Fitting a Minibinder to the Transcriptional Regulator MraZ

How can a small protein cover a patch of leucine, methionine and phenylalanine while also accommodating the charged and polar groups around it? That is the problem posed by this site on MraZ, a transcriptional regulator from Alphaproteobacteria. All structures and binding changes here are computed, not measured.

Target sequence: MSLFLSSYENRLDTKGRISVPASFRSSVSNEKFAGVVLYRSFTHNCIEGLSMSRMEQLASATDKMGVFDDALDDLSAMLFADARPLAFDVTGRIVIPADLLQHAGITDRAVFVGRGNSFQIWNPDAFRAAQTQSLNNLRAARPNLKICE

Starting 92-residue minibinder: GQKEKERIAKKIVGAIHDILFPKFVEAAQYMHKKGFSKKEMRETLEDAFEFAIAILAKVFFDMNNKHLIKAAASLDKQEFVNSVMKKFEKLQ

Each design makes one replacement in the reference, the best design so far, and is compared with it. A "position" always belongs to the binder.

1. Binder A57, in helix 2, grazes target F42 and T43. With A to L at position 57, is predicted binding up, down or flat? Result: Down. The model cannot place this design reliably. Leucine may need more room than this spot offers.

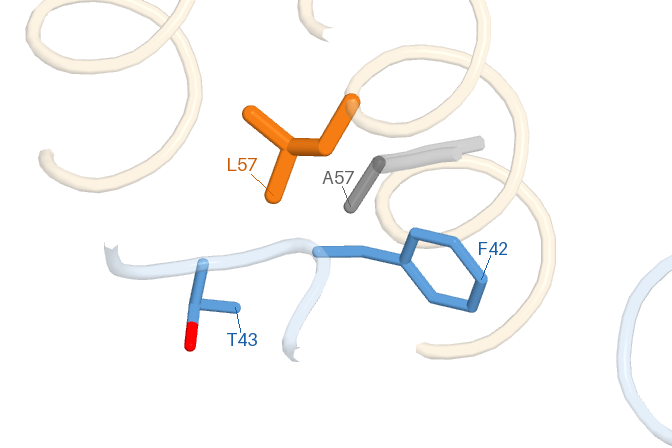
A to L at position 57 beside target F42 and T43, with the old side chain gray, the new one orange and target residues blue. Here and below, any dashes link polar atoms that lie close in one sampled model; the discussion ignores those that don't recur across predictions.

2. Binder F51, in helix 2, rests against target L58, A59, T62, S76 and L79. Does F to Y at position 51 damage predicted binding? Result: It does; binding is expected to suffer. No dependable complex emerges, perhaps because the added hydroxyl is costly to bury among mostly nonpolar neighbors.

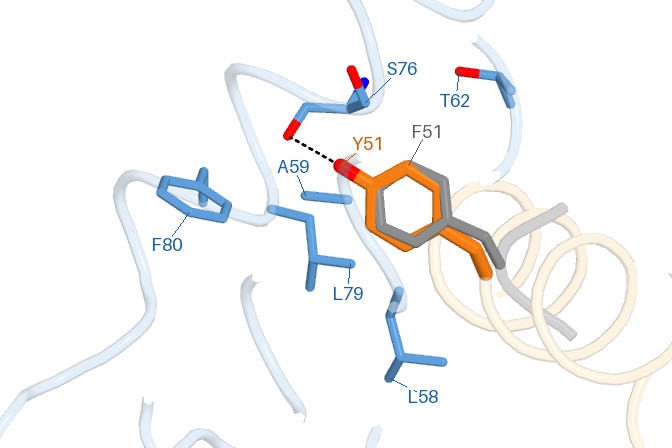
F to Y at position 51 among target L58, A59, T62, S76, L79 and F80.

3. Binder A48, in helix 2, contacts target M65. Does A to F at position 48 help or hurt modelled binding? Result: Hurts. The binder's placement becomes uncertain, and the large ring may crowd the interface.

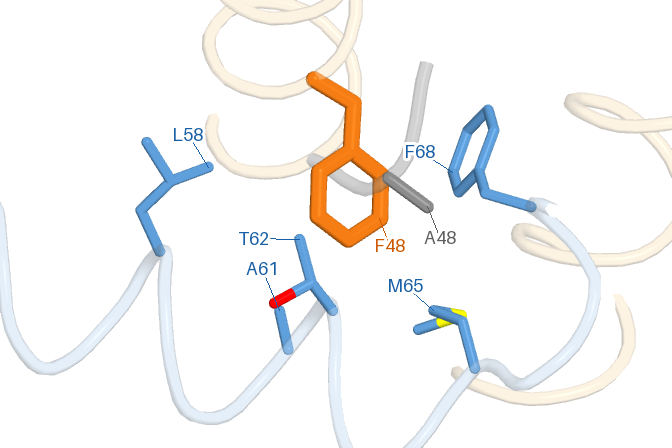
A to F at position 48 near target L58, A61, T62, M65 and F68.

4. Binder A27, in helix 1, also lies against target M65. Does G in this spot, A to G at position 27, leave predicted binding up, down or flat? Result: Up, by a large margin, and this design becomes the reference. Glycine only brushes target M65 and V67, but binder K23 now meets V67 and hydrogen-bonds to its backbone. Binder A48 loses target M65, and binder F51 loses target T62. Removing the methyl group plausibly lets helix 1 settle against the target loop.

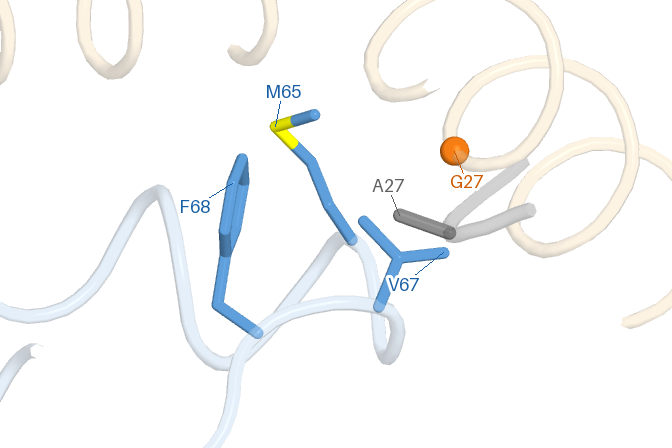
A to G at position 27 near target M65, V67 and F68.

5. Binder D47, in helix 2, forms a salt bridge with target R54, hydrogen-bonds to Q57 and touches L58. Does D to M at position 47 damage computed binding? Result: It does, severely. Methionine reaches the same residues but makes neither polar bond, suggesting that contact alone is not enough here.

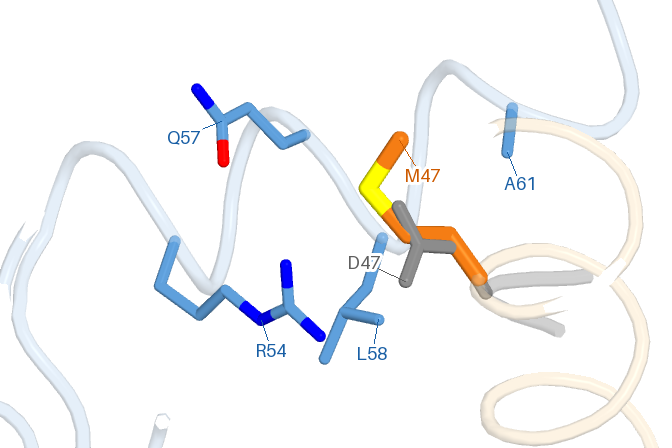
D to M at position 47 near target R54, Q57, L58 and A61.

6. Binder F51 now sits among target L58, A59, S76, L79 and F80. Does F to M at position 51 help or hurt predicted binding? Result: Hurts, greatly. The model finds no convincing arrangement. Taken with the tyrosine design, this suggests a pocket suited to a rigid, wholly nonpolar ring.

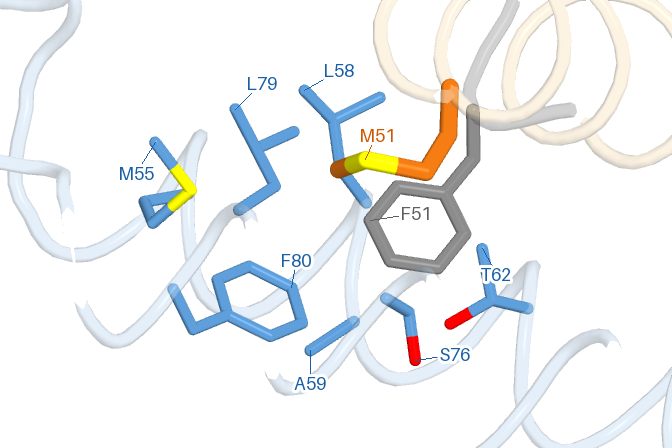
F to M at position 51 among target M55, L58, A59, T62, S76, L79 and F80.

7. D to G at position 47 removes the side chain that meets target R54, Q57 and L58. Is modelled binding up, down or flat? Result: Down, sharply. The docking is too uncertain to read. Glycine and methionine both lack the carboxylate, so its loss is the likely common cause.

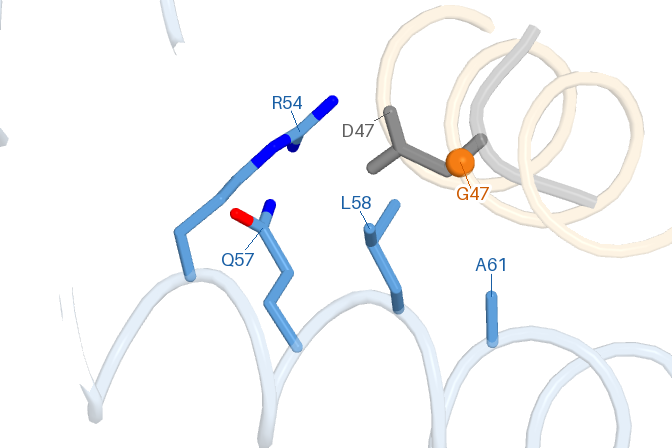
D to G at position 47 near target R54, Q57, L58 and A61.

8. Binder K23, in helix 1, lies along target V67 and F68 and hydrogen-bonds to the V67 backbone. Does K to G at position 23 damage predicted binding? Result: It does, badly. No trustworthy pose remains. Losing the side chain probably releases the target loop, and glycine may also loosen the helix.

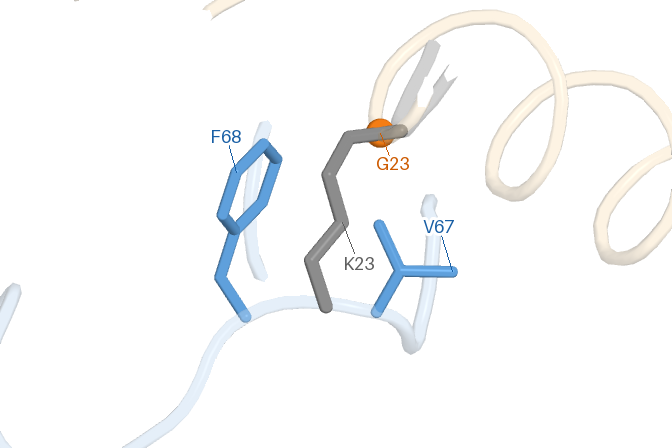
K to G at position 23, laid onto the earlier design's pose, beside target V67 and F68.

9. Binder E50, in helix 2, makes a salt bridge with target R54 and touches L58. Does E to Y at position 50 help or hurt computed binding? Result: Hurts, by a wide margin. The complex is poorly defined. A neutral ring presumably cannot stand in for the charge pair.

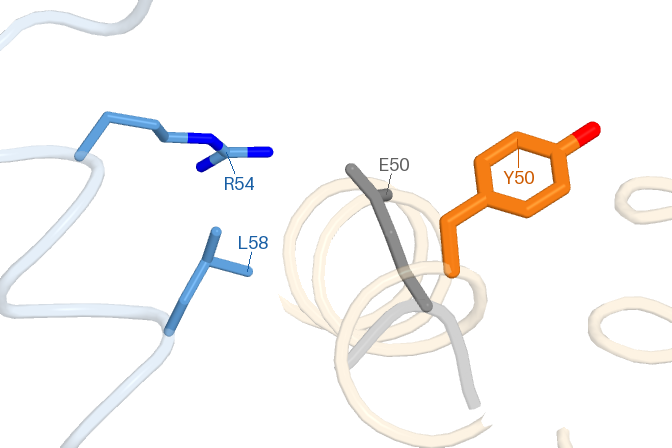
E to Y at position 50 beside target R54 and L58.

10. Binder A54, in helix 2, contacts target L79. With A to L at position 54, is predicted binding up, down or flat? Result: Up, making this the new reference. Leucine keeps target L79 and reaches Y39 and F42, apparently filling spare hydrophobic space. Elsewhere, binder K58 gains a salt bridge with target D82, binder Y30 meets target K64, and binder A73 eases away from target T43.

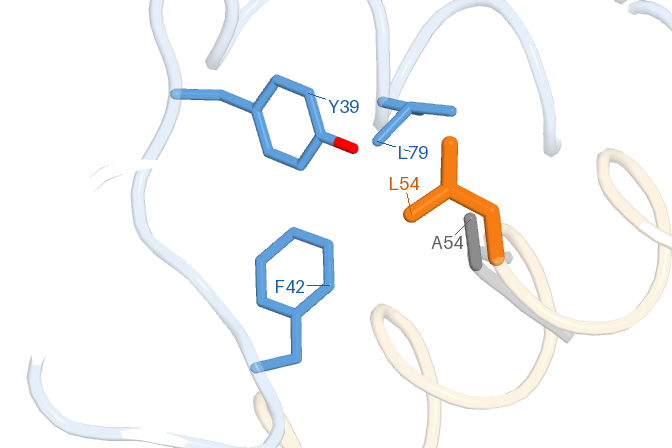
A to L at position 54 among target Y39, F42 and L79.

11. Binder F61, in helix 2, leans on target R40, F42 and H103. Does F to V at position 61 damage modelled binding? Result: It does; the prediction worsens. Valine retains only F42, although binder A73 regains target T43. The shorter side chain seems unable to span this surface.

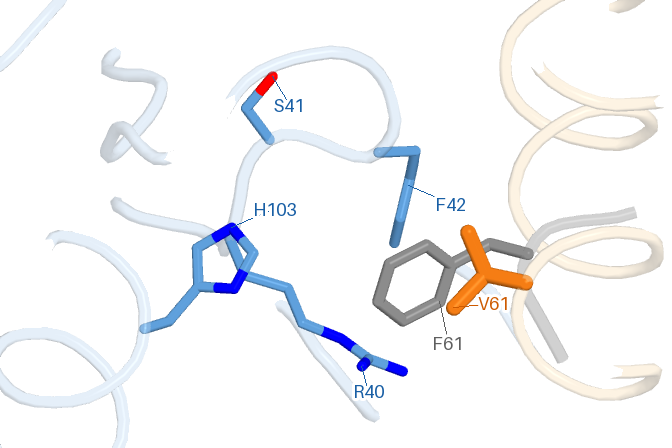
F to V at position 61 near target R40, S41, F42 and H103.

12. Binder L54 nestles against target Y39, F42 and L79. Does L to E at position 54 help or hurt predicted binding? Result: Hurts, heavily. Glutamate touches and hydrogen-bonds to target Y39, but loses F42 and L79 and sits near the negative charge of target E48. Binder K23, A48 and F61 also lose contacts, while binder K58 gains target M78. Repulsion and lost packing probably outweigh the hydrogen bond.

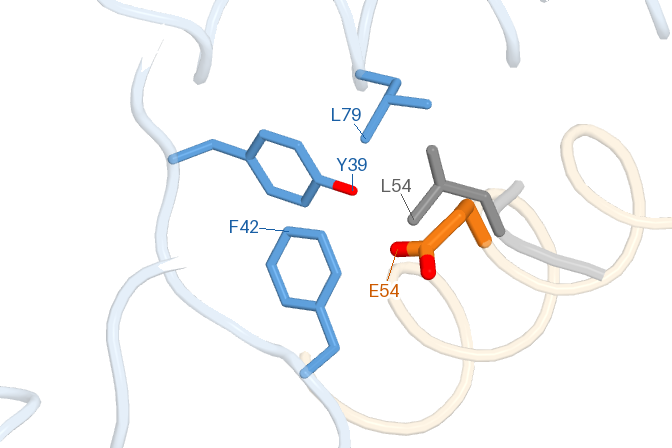
L to E at position 54 among target Y39, F42 and L79.

13. Binder A73, in helix 3, just skims target T43. With A to S at position 73, is computed binding up, down or flat? Result: Flat, so the reference keeps alanine. Serine makes the same faint contact, and likely lies too near the edge to matter.

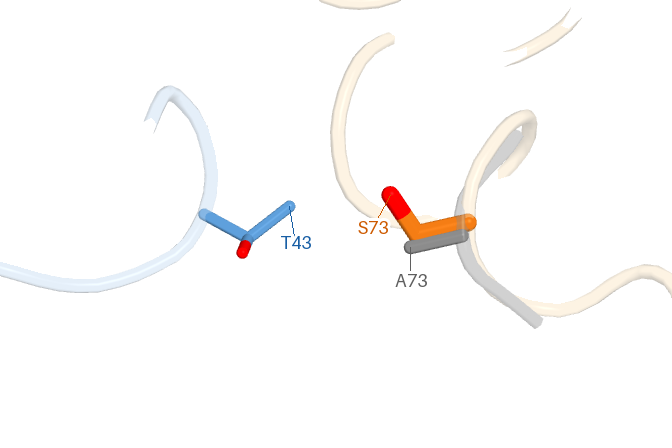
A to S at position 73 beside target T43.

14. Binder K58, in helix 2, contacts target F42, L79 and D82, forming a salt bridge with D82 despite the nearby positive charge of target R40. Does K to Y at position 58 damage predicted binding? Result: It does. Tyrosine rests on target F42 and M78, and binder I69 loses target T43. Giving up the salt bridge may cost more than relieving the repulsion saves.

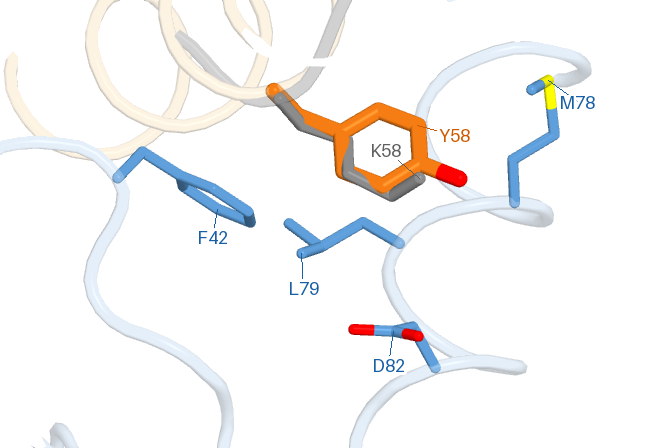
K to Y at position 58 near target F42, M78, L79 and D82.

15. Binder A52, in helix 2, has no consistent contact with the target. Does A to I at position 52 help or hurt modelled binding? Result: Helps, and the replacement joins the reference. Isoleucine reaches target T62 and F68, probably closing a gap that alanine leaves open.

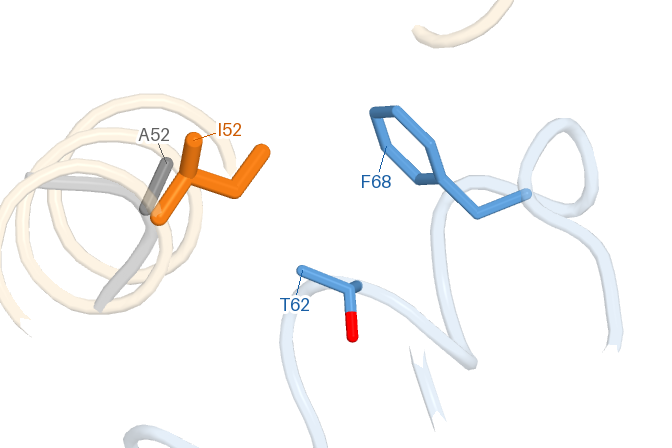
A to I at position 52 beside target T62 and F68.

16. Binder F24, in helix 1, presses against target M65 and F68. With F to Y at position 24, is predicted binding up, down or flat? Result: Flat, and phenylalanine stays. Tyrosine keeps both partners, though binder K23 loses target F68. The ring appears to do the work, with room left for a hydroxyl.

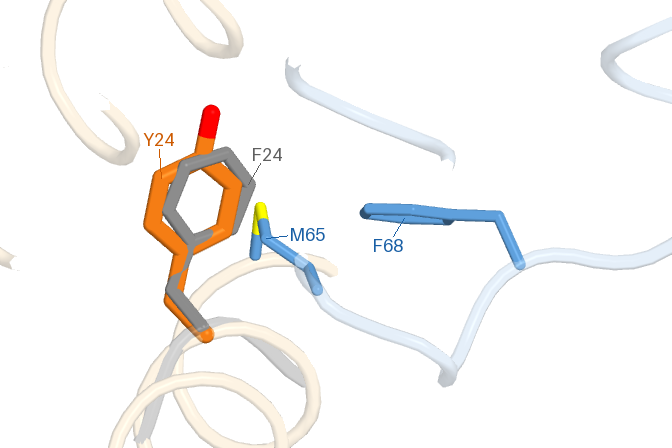
F to Y at position 24 beside target M65 and F68.

17. Binder K58 still pairs with target D82 and lies along F42 and L79. Does K to F at position 58 damage computed binding? Result: It does; binding is predicted to weaken. Phenylalanine touches target F42, M78, L79 and D82 but cannot form the salt bridge. As with tyrosine, the missing charge is the likely cause.

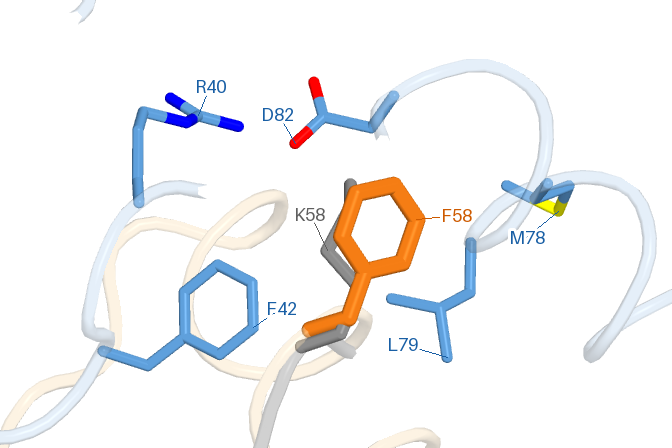
K to F at position 58 near target R40, F42, M78, L79 and D82.

The best overall is design 15, which combines A to G at position 27, A to L at position 54 and A to I at position 52. Its predicted binding is far better than that of the start, and its interface is modelled with confidence.

Final sequence: GQKEKERIAKKIVGAIHDILFPKFVEGAQYMHKKGFSKKEMRETLEDAFEFIILILAKVFFDMNNKHLIKAAASLDKQEFVNSVMKKFEKLQ

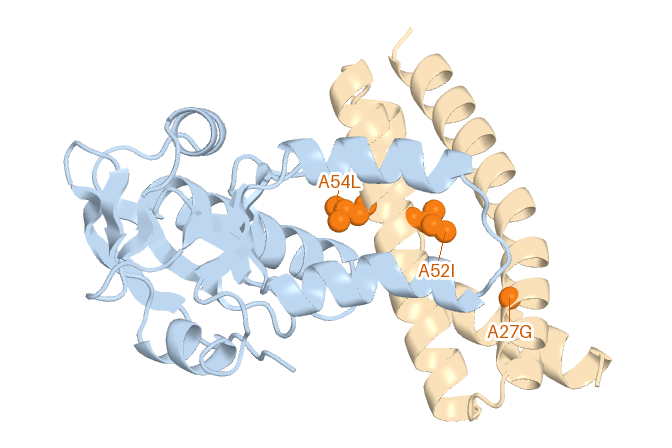
The final complex, with the target pale blue, the binder pale orange and side chains that differ from the start as orange spheres.

The predictions favor a hydrophobic face on helix 2. Phenylalanine at position 51 fits among target L58, L79 and F80, leucine at 54 reaches target Y39 and F42, and isoleucine at 52 meets target T62 and F68. Phenylalanine at position 61 spans target R40, F42 and H103.

Around that face, they favor matched charges: acidic side chains at positions 47 and 50 for target R54, and lysine at position 58 for target D82. On helix 1, facing the target stretch from M65 to F68, they favor lysine at position 23, glycine at 27 and either phenylalanine or tyrosine at 24. Position 73 tolerates alanine or serine.

The predictions argue against bulky side chains at positions 48 and 57, tyrosine or methionine at 51, negative charge at 54, shortening 23 or 61, and trading any of the salt bridges for uncharged contact.